Q: The target is a site-specific integrase from Paenibacillus: MTKINELIEDFRLNQEILGREERYIDLCLFRLYRWEEFTVKVLGVAETEDVTPLHIKKYIQERQRVGKEVNRTINNNIATLKVFFQYLVNEELLMNRIIQCGGLEI

The starting minibinder is: MNLTRKIRRLIEQLIEEIIEATKGSDLARFGEENPSFIIHVANRMSPNNPKYVAAKAKFKKMGYSDDEAQAMGLALVAMQKTAELEAAQ

This is the structural model for those sequences.
């Protein structure tokens, strides 16, 4: 079982090795750490294998209702989460394929 | 920077002090809403970052200890970056 925050750092390093621009990486991490904060402190889920599609839906609802984020921002949050979870699946860092790109309809 | 546990805790504890010092600006709100990202940015910040160096010096002149001024300087610069990213998303 691996903590969400540890895998976000692993993702950051991977994106740097791939040569992604610093601003792109910063935006991804900003979105991922905000999602991680909610998932850990509000939903009580600290490990990626315990994250379910419902947990993701609750986060999106939080950004819509409380964050009052417009659709473009919401879609960017979803896209970043999809990239992150696809990375975990591709690297076999996610032992249970709970979240897949097709599982979050955007 | 390789943040000690003490400095990490000071960053979290002193966000409210930074809010008061900045007169309750939107900057302070970003610190409250994004503590994990604030720590991430602080942890990766160069000790020679000119904004950090200037902020730490300013807090030391205000009478904060070296550790407090370090924590507050890191948090302030990280909150500024958070605000920039919020505006960009």
């Amino acid at each position: 079982m691996t903590k969400i925050n540890e895998l976000i750092e692993d993702f950051r390093l991977n994106q740097e090795i791939l040569g992604r621009e610093e601003r792109y990486i910063d935006l991804c991490l900003f979105r991922l750490y905000r999602w991680e904060e909610f998932t850990v402190k509000v939903l009580g889920v600290a490990e990626t294998e315990d994250v379910t599609p419902l947990h993701i839906k609750k986060y999106i609802q939080e950004r819509q209702r409380v964050g009052k984020e417009v659709n473009r921002t919401i879609n960017n949050n979803i896209a970043t989460l999809k990239v992150f979870f696809q990375y975990l699946v591709n690297e076999e860092l996610l032992m249970n394929r709970i979240i897949q790109c097709g599982g979050l309809e955007i | 920077m390789n943040l000690t546990r003490k400095i990490r805790r000071l960053i979290e504890q002193l966000i409210e002090e930074i809010i008061e010092a900045t007169k309750g600006s939107d900057l302070a709100r970003f610190g409250e809403e994004n503590p994990s990202f604030i720590i991430h940015v602080a942890n990766r910040m160069s000790p020679n970052n000119p904004k950090y160096v200037a902020a730490k010096a300013k807090f030391k002149k205000m009478g904060y200890s070296d550790d407090e001024a370090q924590a507050m300087g890191l948090a302030l610069v990280a909150m500024q970056k958070t605000a920039e990213l919020e505006a960009a998303q």

A: All structures and binding outcomes discussed here are computed, not measured.

Q: Is K81A/Q89D bad news for binding?

A: Yes, it is predicted to be very bad news. In the starting binder, K81 forms a salt bridge with target D26, and Q89 rests against target F30 and T73. The variant has no reliable pose. Losing the bridge may contribute, but the two substitutions cannot be judged separately.

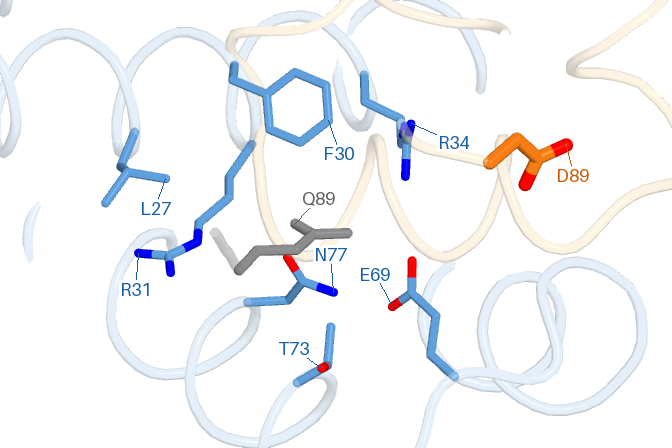
Binder Q89D near target F30, R34 and T73, with the old side chain gray, the new one orange and target residues blue. Here and below, any dashes link polar atoms that lie close in one sampled model; the discussion ignores those that don't recur across predictions.

Q: Tell me plainly whether E33Q/Q89V helps or harms binding.

A: It harms predicted binding severely. Binder E33 only grazes target R34 beforehand, while Q89 meets target F30 and T73. The variant removes a charge and a terminal amide, but it cannot be placed with confidence, so the cause stays open.

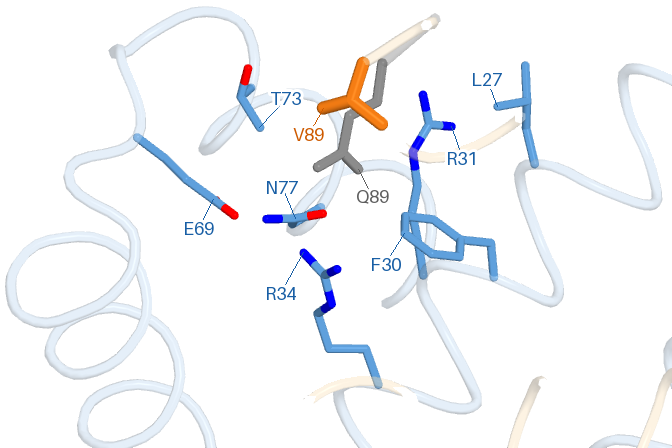
Binder Q89V beside target F30, R34 and T73.

Q: Is M72R/T82M favourable or unfavourable?

A: Favourable, by prediction, and it becomes the parent sequence for the next variant. Binder position 72 has no lasting target contact before or after, and methionine at 82 lies against target F30 as threonine does. Elsewhere, binder R29 now reaches target V66, near the like-charged R63. Neither substitution can take the credit alone.

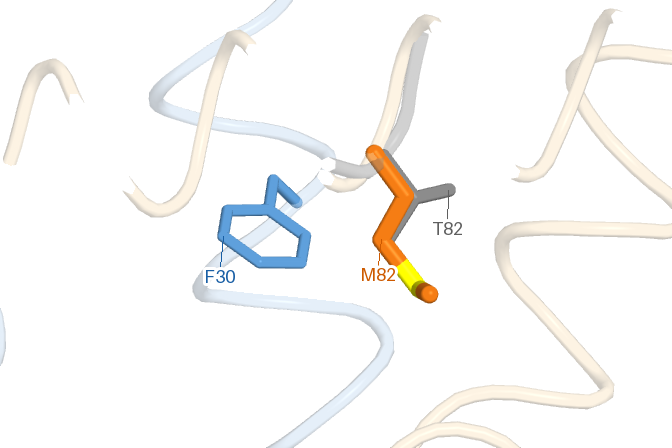
Binder T82M beside target F30.

Q: Would F37E/E86I bind more weakly than the parent sequence, or more strongly?

A: Much more weakly, the predictions say, with no dependable pose. Binder F37 sits against target L29, F30 and Y33, while E86 touches target F30 and pairs with R34, close to the acidic E69. Putting a charge on a hydrophobic patch and removing a salt bridge could both be costly.

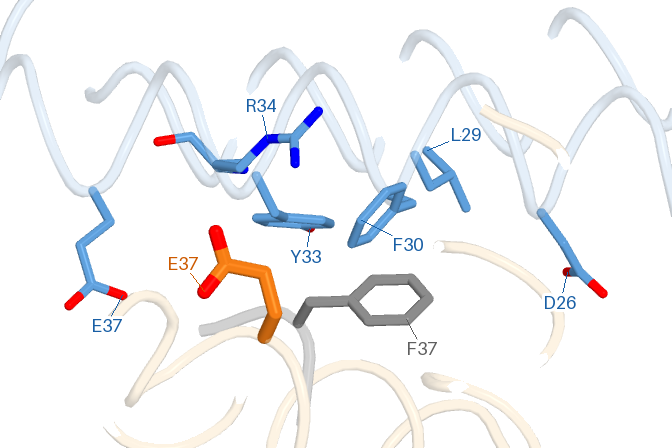
Binder F37E among target L29, F30 and Y33.

Q: Does Q89E favour binding or disfavour it?

A: It disfavours computed binding. The glutamate keeps target T73, leaves F30, and gains salt bridges to R31 and R34 plus a hydrogen bond to N77. However, it lies near target E69, and binder E86 loses its own bridge to R34. The two binder acids may be competing for one arginine.

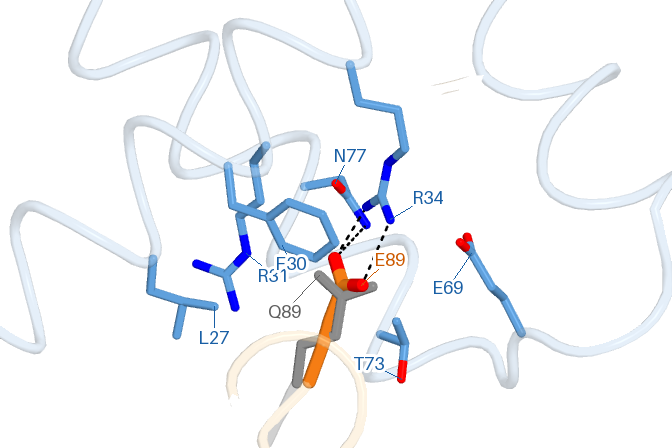
Binder Q89E with target R31, R34, E69 and N77.

Q: Would R29Y hurt how this binder sticks to the target?

A: Yes, it is predicted to hurt badly. Binder R29 leans on target V66 despite the nearby positive R63, whereas tyrosine finds no stable partner. Binder N34 gains contacts with target F30, Y33 and R34, which suggests a shifted fit that fails to compensate.

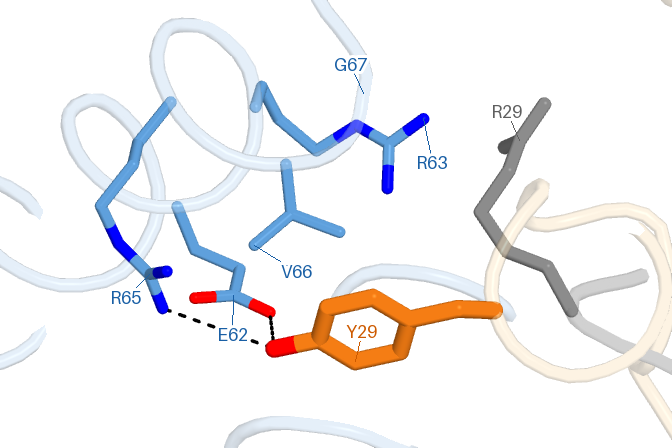
Binder R29Y near target R63 and V66.

Q: Is N34A/F37D bad news for the binder?

A: Yes, expected binding falls sharply, and no trustworthy pose emerges. Alanine cannot make binder N34's side-chain hydrogen bond to target R34, and aspartate replaces the ring that covers target L29, F30 and Y33. An acid probably suits that patch poorly, though it is not tested alone.

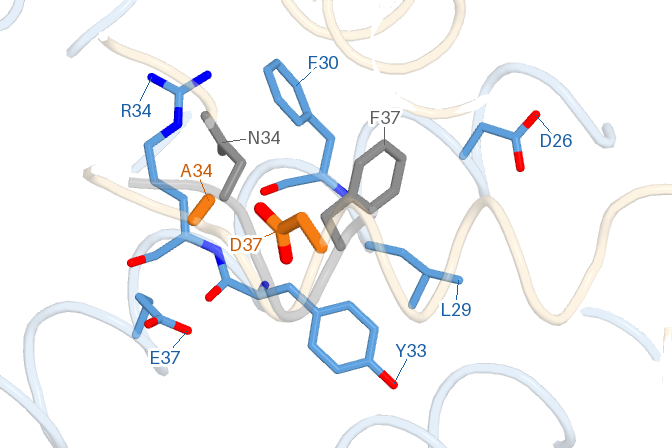
Binder N34A/F37D with target L29, F30, Y33 and R34.

Q: Does L85F help or harm?

A: It harms modelled binding. Phenylalanine keeps leucine's contacts with target D26, L27 and F30 and adds R23, while binder F37 and H40 pick up target D26. But binder R29 leaves target V66, and binder S36 loses its hydrogen bond to target E37. The larger ring may tilt the binder, gaining locally at a cost elsewhere.

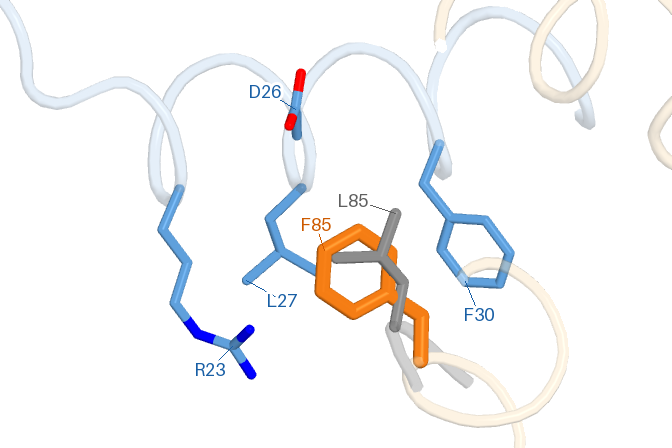
Binder L85F against target R23, D26, L27 and F30.

Q: State whether R44Y is favourable or unfavourable.

A: Strongly unfavourable in the predictions. Binder R44 forms a salt bridge with target E16 and lies along R12 despite their shared charge. The variant's placement is uncertain, but neutral tyrosine cannot keep that bridge, a plausible reason for the drop.

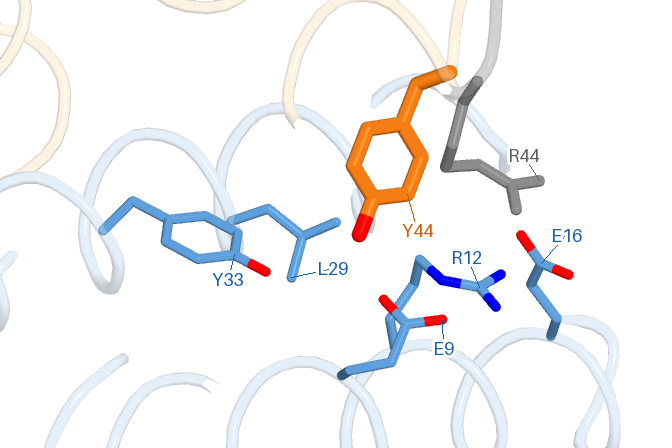
Binder R44Y near target R12 and E16.

Q: Would P35D bind more weakly or more strongly?

A: It is expected to bind far more weakly, and it settles into no clear pose. Binder P35 rests on target E37, so an aspartate there could bring two negative charges together. Losing proline's rigidity might also matter.

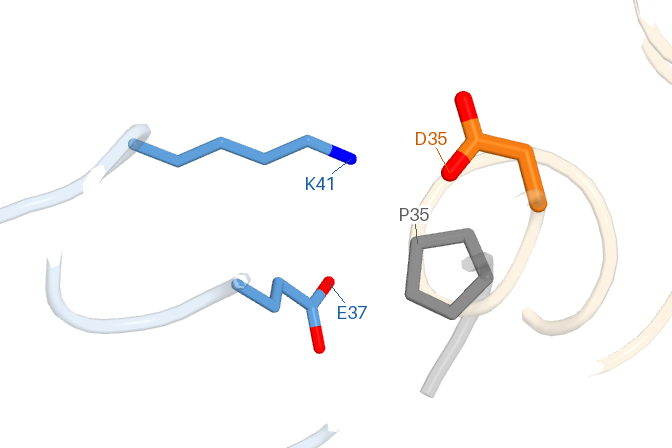
Binder P35D beside target E37 and K41.

Q: Does E33Y favour binding or disfavour it?

A: It disfavours predicted binding. In the current parent sequence, binder E33 touches target R34 and forms a salt bridge with R63, near the acidic E62. Tyrosine holds none of these contacts. Binder N34 gains contacts with target F30 and Y33, apparently too little to make up the loss.

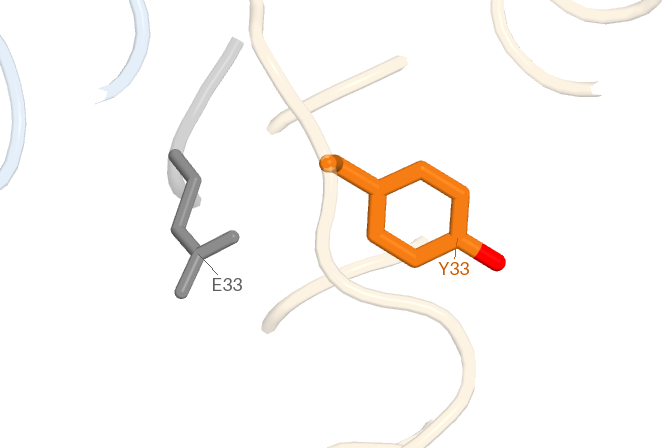
Binder E33Y, with no target residue near enough to draw.

Q: Would F37N hurt the binder's grip?

A: Yes, the computed loss is large. Asparagine touches target F30 and hydrogen-bonds to its backbone, but gives up L29 and Y33. Binder R44 gains contacts with target D26 and L29 without rescuing the result. This lone substitution suggests that position 37 needs a broad hydrophobic surface.

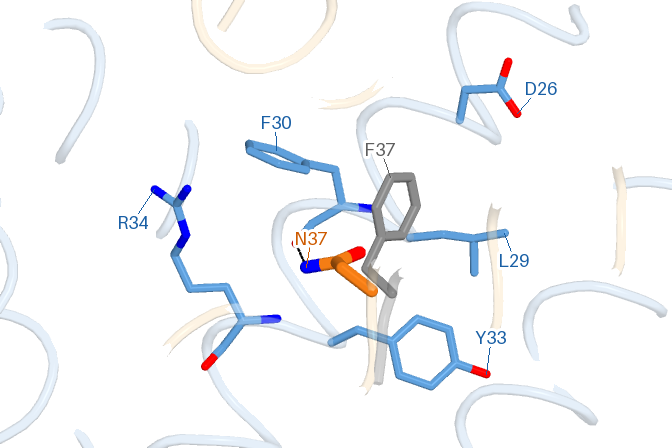
Binder F37N among target L29, F30 and Y33.

Q: Is G31A/A75L bad news for binding?

A: No, it is predicted to be good news, and both substitutions join the parent sequence. Neither binder position touches the target consistently before or after, so contacts do not explain the gain. Alanine may steady helix 2 better than glycine, and leucine may improve packing within the binder, but their effects are not separated.

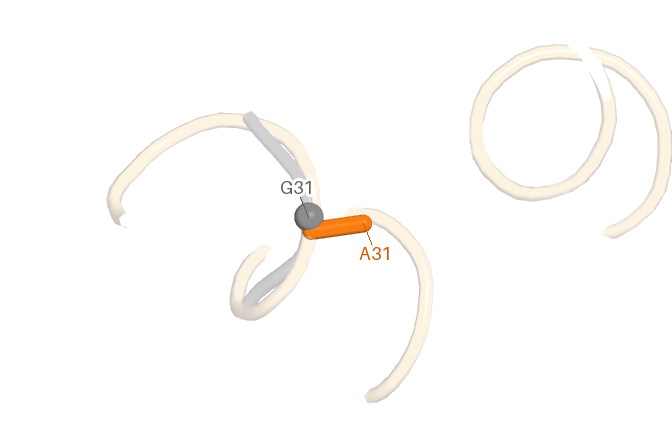
Binder G31A, with no target residue within drawing range.

Q: Tell me whether M82T helps or harms.

A: It helps modelled binding, so the parent sequence returns to threonine. Both side chains contact target F30. Binder Q89 gains hydrogen bonds to target R34 and E69, while binder E33 and E86 lose salt bridges to R34. The smaller residue may let helix 4 settle differently. This also hints that methionine is not the source of the M72R/T82M gain, although the surrounding sequence now differs.

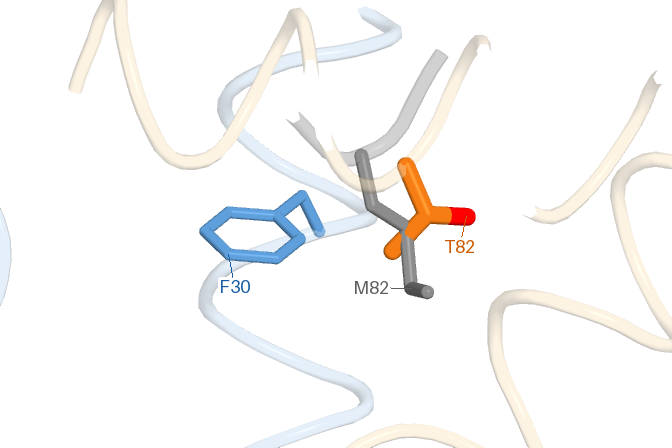
Binder M82T next to target F30.

Q: Is P35L/F37V favourable or unfavourable?

A: Very unfavourable, by prediction. Leucine only brushes target E37 and K41, where proline sits against E37. Valine contacts target F30, Y33 and R34 but misses L29. Target R34 also trades binder Q89 for N34 and E86. Poorer packing at either substituted position could be responsible.

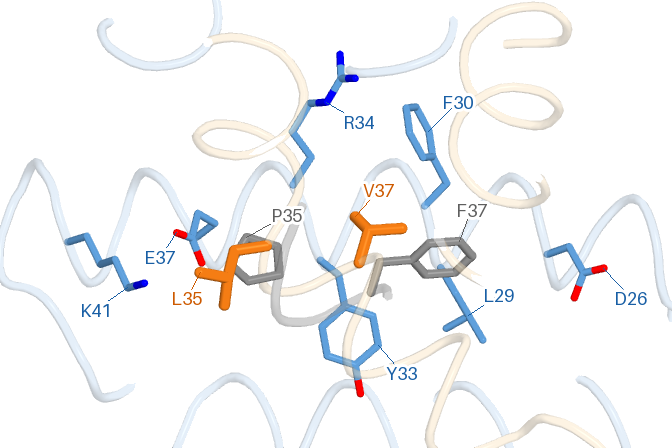
Binder P35L/F37V with target L29, F30, Y33 and E37.

Q: Would E33W bind more weakly than the parent sequence, or more strongly?

A: Far more weakly, according to the predictions. Tryptophan loses binder E33's contact with target R34 and its salt bridge to R63, and finds no lasting replacement. Binder R29 also leaves target V66, while binder N34 gains hydrogen bonds to the target backbone. As with tyrosine, an aromatic ring seems a poor exchange for the acid.

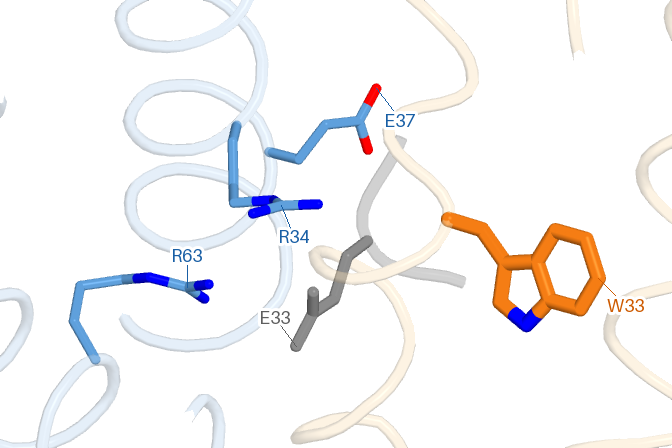
Binder E33W near target R34, E37 and R63.

Q: Which design comes out best overall?

A: The one carrying G31A/M72R/A75L, predicted to bind far better than the start: MNLTRKIRRLIEQLIEEIIEATKGSDLARFAEENPSFIIHVANRMSPNNPKYVAAKAKFKKMGYSDDEAQARGLLLVAMQKTAELEAAQ

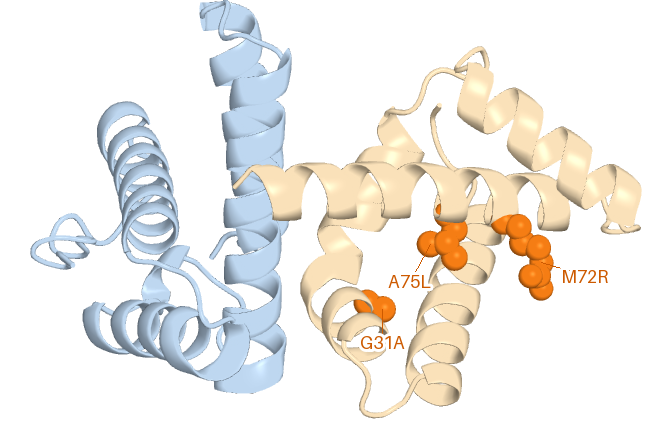
The whole complex, with the target pale blue, the binder pale orange and the G31A/M72R/A75L side chains as orange spheres.

Q: What does this target want from a binder?

A: The predictions favour hydrophobic cover around target F30. Binder F37 spans target L29, F30 and Y33, supported by binder S36 and H40, while binder T82, L85, E86 and Q89 also meet F30. Leucine is preferred to phenylalanine at 85, and threonine to methionine at 82 in the best design.

Around that patch, they favour binder E33, R44 and K81 pairing with target R63, E16 and D26 respectively. They also favour arginine at 29 against target V66, proline at 35 against target E37, and neutral glutamine at 89 hydrogen-bonding to target R34 and E69.

They argue against small or polar residues at binder position 37, aromatics at 29, 33 or 44, and acids at 35 or 89. The retained substitutions all lack steady target contacts, so the predictions favour preserving the contact residues and refining the helices that carry them.